# An antibody Fv on the strands and helix of an acylphosphatase

The target is an acylphosphatase from an unclassified Minwuia: MTSEPSDLSALHVVFHGRVQGVWFRGFTCRNAAELGVTGWVRNRLDGTVEAQMVGEGRQINELLRRCRKGPPAAKVEQAIGQPGPLPDPLPTGFRQRDTI

The starting antibody Fv is: VH: QVQLQQSGAELVRAGSSVKMSCKASGYTFNHGDMNWVKQRPGQGLEWIGYIFTYVGKISYNEKFKGKTTLTVDRSSSTAYMQLRSLTSEDAAVYFCARDVFILSPDDVIYDGSWGQGTTLTVSS VL: DIQMTQTTSSLSASLGDRVTISCRASQDIGNGLNWYQQKPDGTVKLLIYYTDIQGSGVPSRFSGSGSGTDYSLTISNLEHEDIATYFCQQWRNNPSTFGGGTKLEIK

Predicted starting complex, target first:
């Protein structure tokens, strides 16, 4: 599902808790694809998971709700997201990126 | 919800520095993410910058780069803004403001709370 | 920088009226627009984020709309407590910028 550029927002979010080694990134990618949210997700060396989500606000909110619950093995203790500028170029899918 | 308590009014001599604080309280556990905004009398609002410490991101309005330093003490849930080399142009009310999404168990909560403002007066 | 323009600097209306406050961006800002209310005592409250989503505890008589470069805040059934200055803000690009404000008075 593709949104018009004038309806898009971007959110930079960090998930805390048991979020690495529990298929959280794969879960996020699948749910993002289902909701039409583009962007990326990656592990960080500090144990958190970082994502950029691009989509309509309601789609981003639903993705966040799904990620807050997470896959069965995950335990999201806290997540915080900051709105920010749209990436250039706009992402065309939702992908895992390398750990940093 | 989240409440932002800013430090009290300041009267500071031109040429010196001032450091003001903004303490977050409420149900949020991430306490360091903060925007700062300047309002001069009879003028609009100017965004100074934000700090998002989880990814090491500090972003300044170029106009305020070199004038301001943003920091956070996450253990006390307090954000700080330091203004240096004060002039009469720095006299204003300064607000801290949140602009973040916080996830509760069943909902996404947008925290757009503002502090009460800190009035800065600069004397010659 | 993205310039945010509120061409109406002050607006006078009666209790119970519906008013619309406009905000125009110098370029497309997507959904990255917030509306704020600043009361006469200087306190600021978020009303609307993502263009049309109400902040926590905000009465339903406040609504937002718009896309691209043209955005509006609508206040229905004006009440005396609505005396304030209303600002839009874009957060799509650095630096984030505010409109000049629209002061609402009740006659």
């Amino acid at each position: 599902m593709t949104s018009e550029p004038s309806d898009l927002s971007a959110l930079h979010v960090v998930f805390h808790g048991r979020v690495q080694g529990v298929w959280f990134r794969g879960f996020t990618c699948r749910n993002a694809a289902e909701l039409g949210v583009t962007g990326w997700v990656r592990n960080r060396l500090d144990g958190t998971v970082e994502a950029q989500m691009v989509g309509e606000g309601r789609q981003i909110n639903e993705l966040l709700r799904r990620c807050r619950k997470g896959p069965p093995a995950a335990k999201v203790e806290q997540a915080i997201g900051q709105p920010g500028p749209l990436p250039d170029p706009l992402p065309t899918g939702f992908r895992q990126r390398d750990t940093i | 919800q989240v409440q932002l308590q800013q430090s009290g009014a300041e009267l500071v001599r031109a040429g010196s520095s001032v450091k003001m604080s903004c303490k977050a309280s409420g149900y949020t556990f991430n306490h360091g993410d903060m925007n700062w905004v300047k309002q001069r009398p009879g003028q609009g609002l100017e965004w100074i910058g934000y700090i998002f410490t989880y990814v090491g991101k500090i972003s300044y309005n170029e106009k305020f780069k070199g004038k301001t330093t943003l920091t956070v003490d996450r253990s006390s849930s307090t954000a700080y803004m330091q203004l240096r080399s004060l002039t009469s142009e720095d006299a204003a009310v300064y607000f801290c403001a949140r602009d973040v999404f916080i996830l509760s168990p069943d909902d996404v909560i947008y925290d757009g709370s503002w502090g009460q403002g800190t009035t800065l007066t600069v004397s010659s | 920088d993205i310039q945010m323009t509120q061409t109406t600097s002050s607006l006078s209306a009666s209790l119970g009226d519906r008013v619309t406050i406009s905000c125009r961006a110098s370029q497309d800002i997507g959904n990255g627009l917030n509306w704020y209310q600043q009361k006469p005592d200087g306190t600021v409250k978020l009303l609307i984020y993502y263009t049309d989503i109400q902040g926590s505890g905000v009465p339903s008589r406040f609504s937002g709309s718009g896309s691209g470069t043209d955005y509006s805040l609508t206040i229905s059934n004006l009440e005396h407590e609505d005396i304030a200055t209303y600002f839009c803000q874009q957060w799509r690009n650095n630096p984030s910028t505010f409109g000049g404000g629209t002061k609402l008075e009740i006659k």

The site spans target strands around His12 and Gly81, a helix running through Arg58 and Arg68, and loops near Ser6 and Leu86. Nothing here has been tested at the bench: all structures and effects on binding are computed predictions.

Numbering runs sequentially along each chain, and residues without a heavy-chain or light-chain label are the target's. Each candidate is compared with its parent, the best design so far.

## The heavy-chain loops and the strands

The first candidate has leucine in place of heavy-chain Phe29, tryptophan in place of heavy-chain Phe52 and serine in place of heavy-chain Tyr54. The first has no steady target contact, the second lies against His12, Ile80 and Gln82, and the third covers Val14 and His16. It ranks worse, with no reliable pose. Enlarging one ring and removing its neighbour may spoil the fit to the strands.

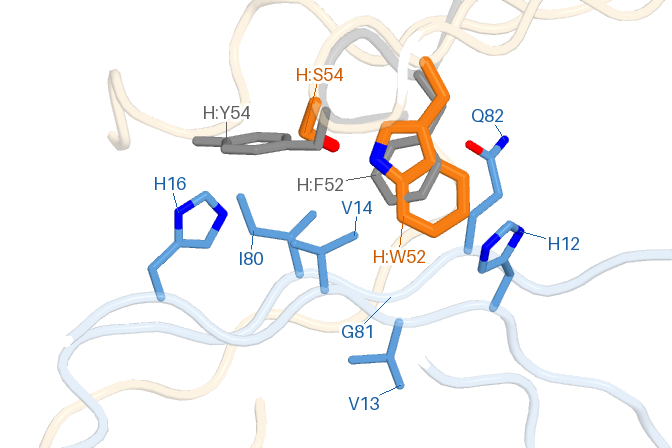
Tryptophan in place of heavy-chain Phe52 and serine in place of heavy-chain Tyr54 near His12, His16 and Ile80, with old side chains gray, new ones orange and target residues blue. In every panel, a dashed line is a polar contact in that particular model; the description keeps to bonds found in a majority of the models.

Next come glutamine in place of heavy-chain Asp99, which touches Pro83, and lysine and glycine in place of heavy-chain Ser104 and Pro105, which both graze Arg68. This candidate ranks better and becomes the parent. The glutamine only brushes Gly81 through Pro83 and the lysine finds no steady partner, but the glycine's backbone hydrogen-bonds to Arg68. Backbone freedom may help, although some hydrogen bonds elsewhere disappear and no mutation is tested alone.

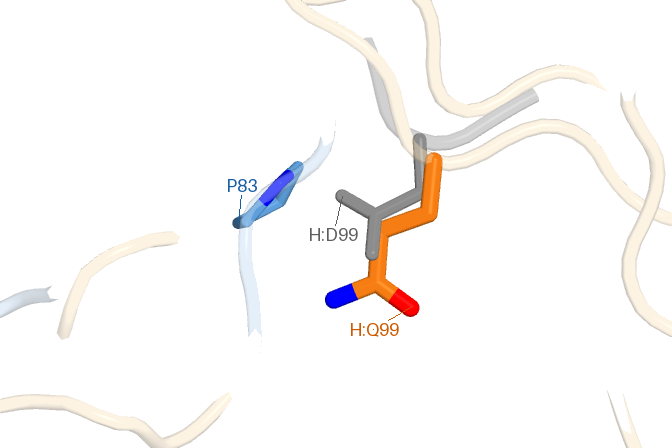
Glutamine in place of heavy-chain Asp99, beside Pro83.

## The rim of the site

Tyrosine in place of heavy-chain Phe52 comes with leucine in place of light-chain Asn31. The phenylalanine contacts His12, Val14, Ile80 and Gln82, while the asparagine skims Ser6, Asp7 and Ser9. The pair ranks far worse and cannot be placed with confidence. A hydroxyl may suit the greasy patch poorly, or leucine the polar loop.

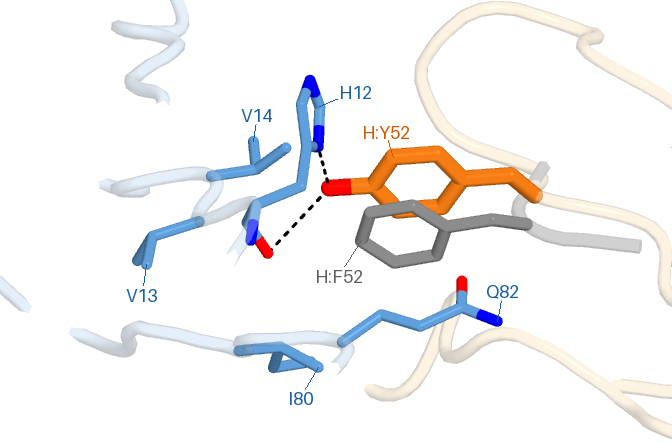
Tyrosine in place of heavy-chain Phe52, near His12, Val14, Ile80 and Gln82.

Heavy-chain Asp106 grazes Arg65, and light-chain Tyr50 rests against Ser9 and Gly57. With asparagine and histidine in their respective places, the candidate ranks far worse. Its pose is uncertain, but losing a negative charge beside an arginine, or shrinking a ring over an exposed glycine, could be costly.

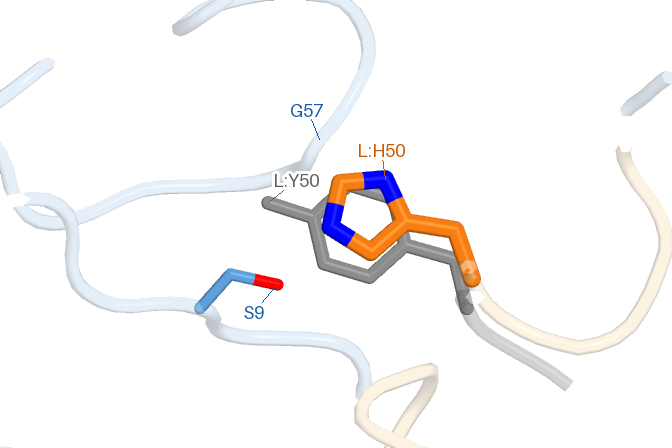
Histidine in place of light-chain Tyr50, near Ser9 and Gly57.

Another candidate puts aspartate in place of light-chain Tyr50, threonine in place of light-chain Arg92 and tryptophan in place of light-chain Asn94. The tyrosine covers Ser9 and Gly57, the arginine leans on Leu86 and shares a backbone hydrogen bond with it, and the asparagine touches Pro85. It ranks worse, without a dependable pose. Losing the tyrosine's broad face is again a possible cause.

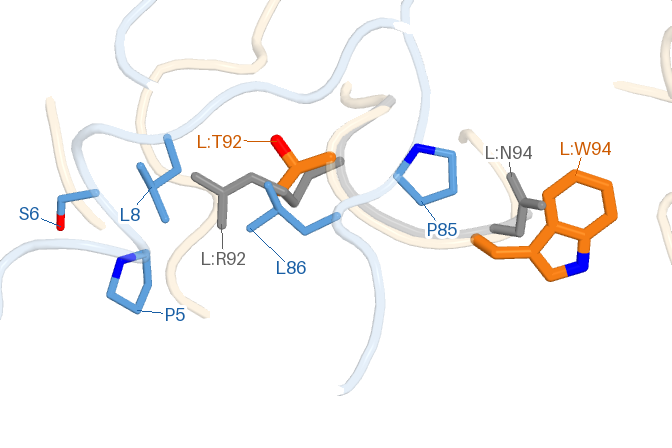
Threonine in place of light-chain Arg92 and tryptophan in place of light-chain Asn94, overlaid on the parent's pose near Pro85 and Leu86.

## Around Leu11 and Leu86

Heavy-chain Phe101 contacts Leu11 and Pro83 and hydrogen-bonds to Gly81, backbone to backbone. Valine takes its place, alongside glutamate in place of heavy-chain Asn35, which grazes Gln82, and lysine in place of light-chain Arg92, beside Leu86. The result ranks far worse, and no trustworthy pose emerges. Valine may be too short, or the added negative charge poorly accommodated.

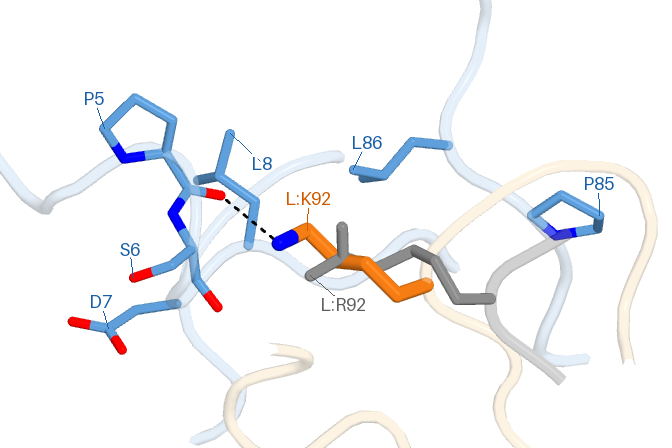
Lysine in place of light-chain Arg92, near Leu8, Pro85 and Leu86.

From the same parent comes leucine in place of heavy-chain Phe101, over Leu11, with glycine in place of light-chain Arg92, at Leu86. This ranks far better, and both mutations carry forward. Leucine keeps the Leu11 contact and the Gly81 bond, while glycine keeps the backbone bond to Leu86. New hydrogen bonds join light-chain Asn31 to Leu8, light-chain Tyr49 to Asn61 and light-chain Asp52 to Arg58. Less bulk may let the light chain settle closer, though the credit cannot be divided.

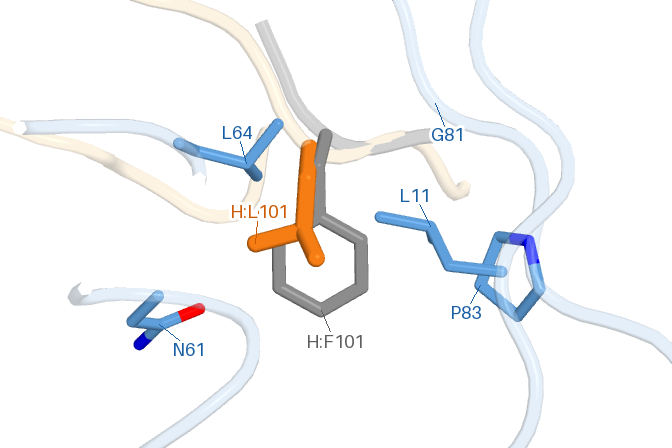
Leucine in place of heavy-chain Phe101, among Leu11, Leu64, Gly81 and Pro83.

## CDR-H3 along the helix

Heavy-chain Val100 lies along Ile80, Gly81 and Gln82. Heavy-chain Leu103 nestles among Leu64, Arg68 and Ala79, its backbone bonded to Gln78. Threonine in place of the valine and valine in place of the leucine make a candidate that ranks worse. The new valine keeps those neighbours and shifts its bond to Ala79, but threonine only skims the strand, and heavy-chain Gly105 loses its Arg68 bond. A hydroxyl may be a poor substitute for a methyl here.

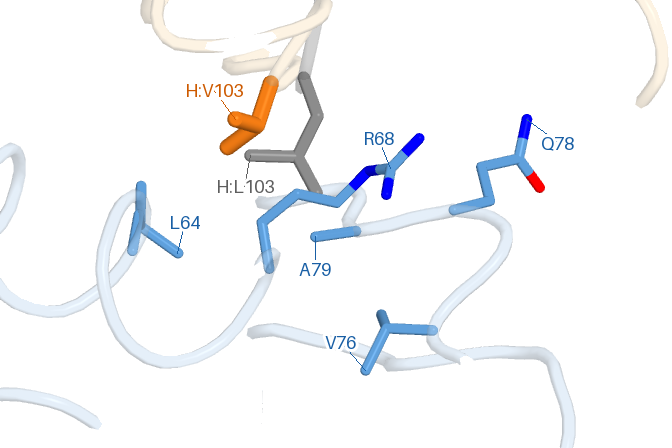
Valine in place of heavy-chain Leu103, near Leu64, Arg68 and Ala79.

The next mutations are glutamine in place of heavy-chain Leu103, threonine in place of heavy-chain Val108 and tyrosine in place of light-chain Asn31. The leucine and valine both touch Leu64, and the asparagine hydrogen-bonds to Asp7, Leu8 and Ser9. Together they rank far worse, leaving the pose unresolved. Polar groups probably suit Leu64 badly, and tyrosine may crowd the loop.

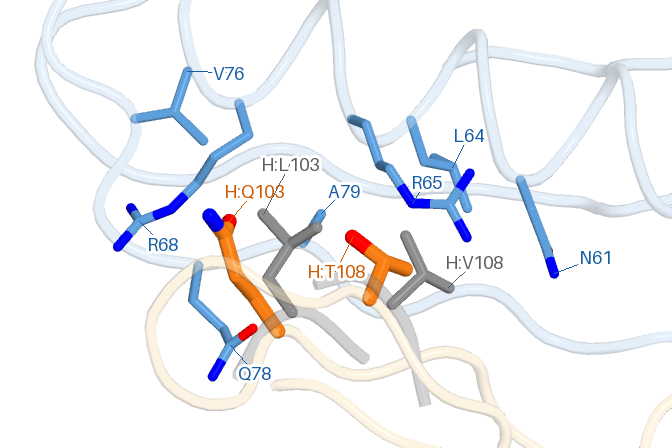
Glutamine in place of heavy-chain Leu103 and threonine in place of heavy-chain Val108, overlaid on the parent's pose near Leu64 and Arg68.

Aspartate in place of heavy-chain Val108, which contacts Asn61 and Leu64, is paired with isoleucine in place of heavy-chain Tyr110, which rests on Pro83. This ranks far worse, with no credible placement. Burying a charge against leucine is likely expensive, and the proline loses an aromatic partner.

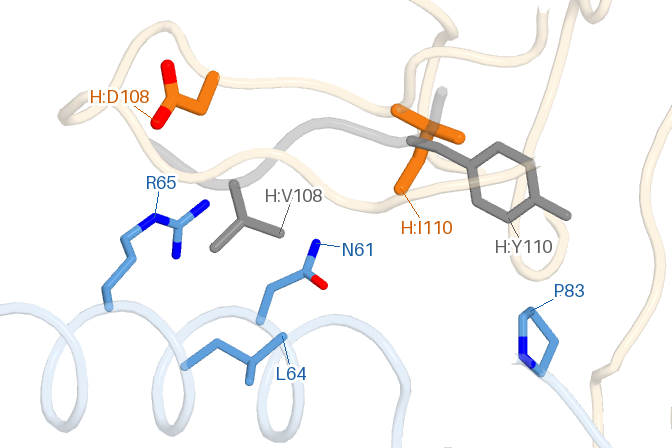
Aspartate in place of heavy-chain Val108 and isoleucine in place of heavy-chain Tyr110, overlaid on the parent's pose near Leu64 and Pro83.

## Gln82, Arg58 and the N-terminal loop

Heavy-chain Tyr50 meets Gln82, and light-chain Ile53 meets Arg58. A candidate with glutamine in place of the tyrosine and valine in place of the isoleucine ranks far worse. Both replacements just graze their partners, and heavy-chain Phe52 and Tyr54 lose Ile80. The smaller side chains seem to leave the interface loose.

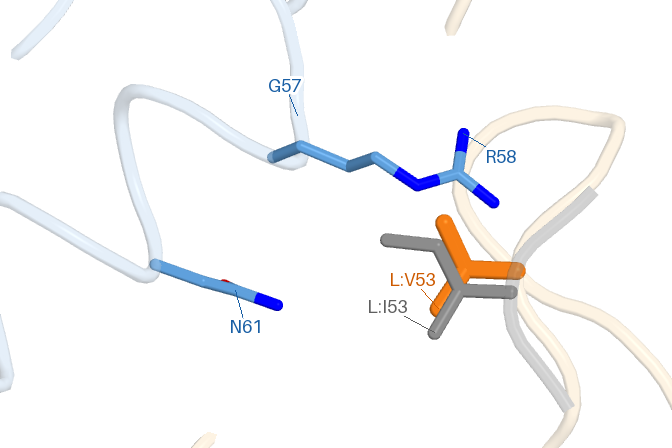
Valine in place of light-chain Ile53, near Gly57, Arg58 and Asn61.

Phenylalanine goes in place of light-chain Ile29, which brushes Leu8 and Leu86, and leucine in place of light-chain Asn31, the hydrogen-bonding partner of Asp7 through Ser9. The candidate ranks far worse. Phenylalanine only grazes Ser6, while leucine touches Ser9 and Pro83 but makes none of the old bonds. Nonpolar contact apparently does not replace that network.

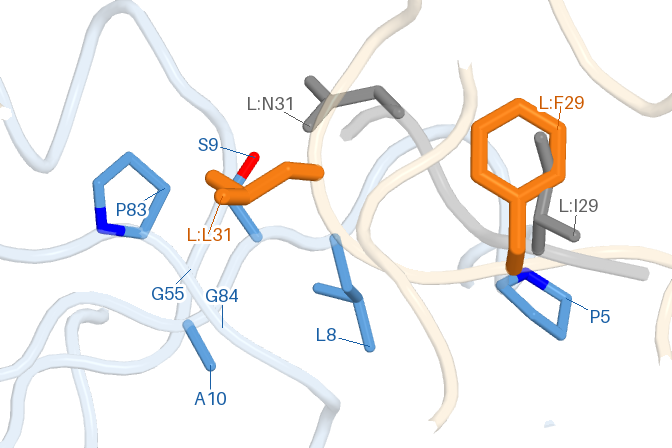
Leucine in place of light-chain Asn31 and phenylalanine in place of light-chain Ile29, near Leu8, Ser9 and Pro83.

Serine in place of heavy-chain Phe52, which covers Val14, Ile80 and Gln82, accompanies aspartate in place of light-chain Ile53, against Arg58. This too ranks far worse, and its pose is unreliable. Any attraction between aspartate and arginine may be outweighed by the lost hydrophobic surface.

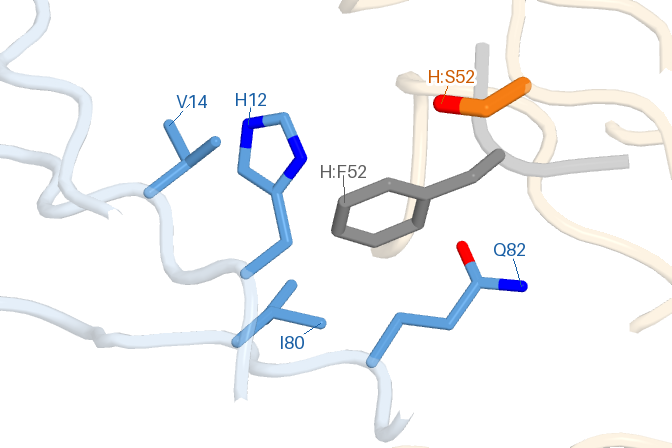
Serine in place of heavy-chain Phe52, near Val14, Ile80 and Gln82.

## Across both chains

Valine in place of heavy-chain Leu103, by Leu64, Arg68 and Ala79, now joins glutamine in place of heavy-chain Asp106, which grazes Arg65, and serine in place of light-chain Gly30, which skims Ser6 and Leu8. The combination ranks far worse. Serine bonds to the Pro5 backbone and glutamine still grazes Arg65, but the pose shifts, valine loses Ala79, and heavy-chain Phe52 and Tyr54 slip off Ile80. The added bond probably cannot repay that packing.

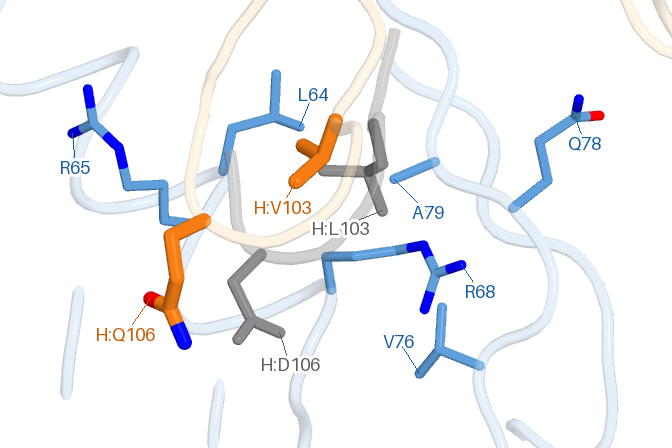
Valine in place of heavy-chain Leu103 and glutamine in place of heavy-chain Asp106, near Leu64, Arg65 and Arg68.

Serine again stands in place of light-chain Gly30, near Ser6 and Leu8. With it come valine in place of heavy-chain Tyr50, on Gln82, and histidine in place of heavy-chain Val55, on His12, Arg44 and Glu50. This candidate ranks worse. Serine reaches Leu86, but neither heavy-chain replacement holds a steady contact, and heavy-chain Lys57 ends up near Arg44. Lost packing and charge repulsion may both contribute.

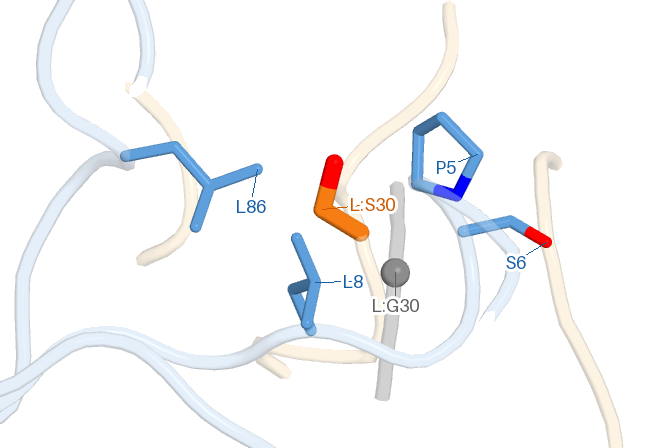
Serine in place of light-chain Gly30, near Ser6, Leu8 and Leu86.

Heavy-chain Val100 follows Ile80 through Gln82, while heavy-chain Leu101 touches Leu11 and bonds to Gly81. Leucine in place of the former and alanine in place of the latter rank far worse, with the pose in doubt. One may crowd the strand while the other leaves a hollow.

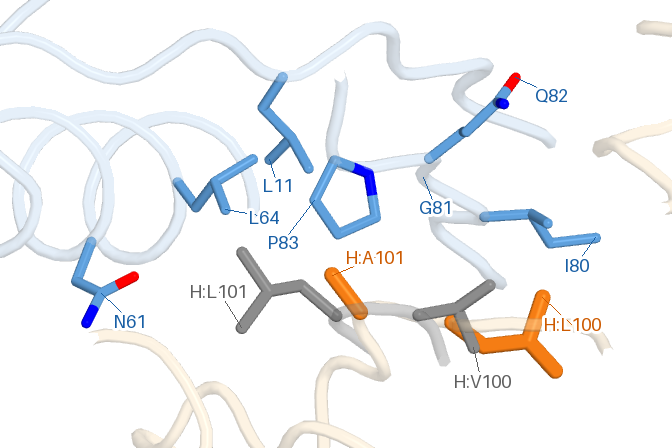
Leucine in place of heavy-chain Val100 and alanine in place of heavy-chain Leu101, near Leu11, Ile80 and Gly81.

Aspartate in place of heavy-chain His31, which brushes His16, is combined with asparagine in place of light-chain Ile53, against Arg58. The pair ranks far worse. Aspartate touches Ile80, asparagine has no steady partner, and heavy-chain Tyr54 loses Val14 and Ile80. Despite gains elsewhere, trading hydrophobic cover for polar groups appears unfavorable.

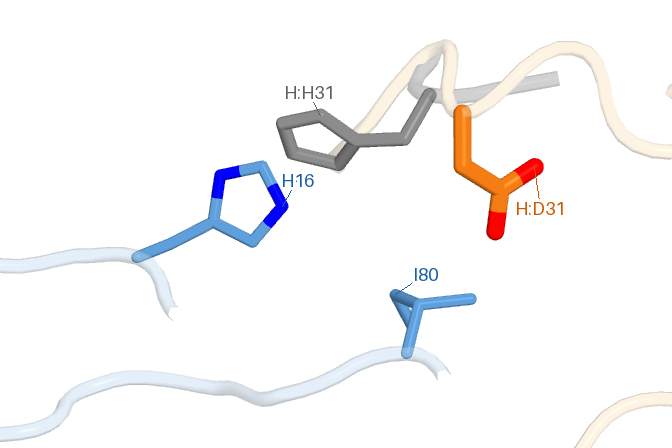
Aspartate in place of heavy-chain His31, near His16 and Ile80.

## The whole interface

The best design carries heavy-chain Gln99, Leu101, Lys104 and Gly105, plus light-chain Gly92. It ranks far better than the start and has a confidently predicted interface.

Its sequence is: VH: QVQLQQSGAELVRAGSSVKMSCKASGYTFNHGDMNWVKQRPGQGLEWIGYIFTYVGKISYNEKFKGKTTLTVDRSSSTAYMQLRSLTSEDAAVYFCARQVLILKGDDVIYDGSWGQGTTLTVSS VL: DIQMTQTTSSLSASLGDRVTISCRASQDIGNGLNWYQQKPDGTVKLLIYYTDIQGSGVPSRFSGSGSGTDYSLTISNLEHEDIATYFCQQWGNNPSTFGGGTKLEIK

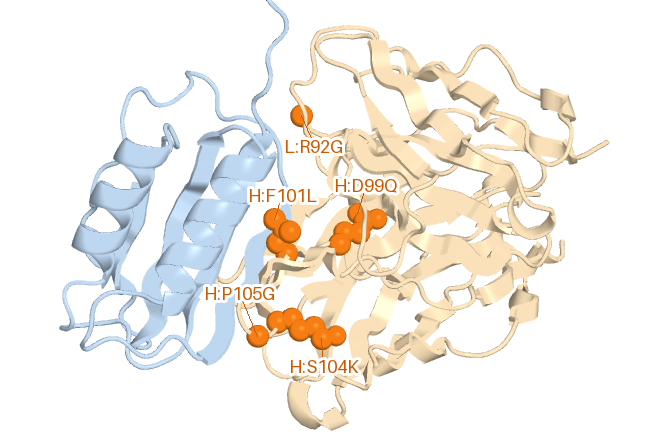
The final complex, with the target pale blue, the binder pale orange and side chains that differ from the start as orange spheres.

Because mutations came in groups, preferences at single positions are inferences. On the strands, the predictions favor aromatic heavy-chain Tyr50, Phe52 and Tyr54 across Gln82, Ile80 and Val14, with compact heavy-chain Val55 and Val100. Heavy-chain Leu101 covers Leu11, and heavy-chain Tyr110 meets Pro83. The helix suits nonpolar heavy-chain Leu103 and Val108 around Leu64, with heavy-chain Gly105 offering backbone to Arg68 and heavy-chain Asp107 forming a salt bridge with Arg65.

They also favor light-chain Asn31 for hydrogen bonds to Asp7 through Ser9, light-chain Tyr50 over Gly57, acidic light-chain Asp52 and hydrophobic light-chain Ile53 at Arg58, and light-chain Gly92 for backbone pairing with Leu86. They argue against polar groups facing Leu64, against shrinking the rings over the strands, and against exchanging the hydrogen bonds to the N-terminal loop for bulk.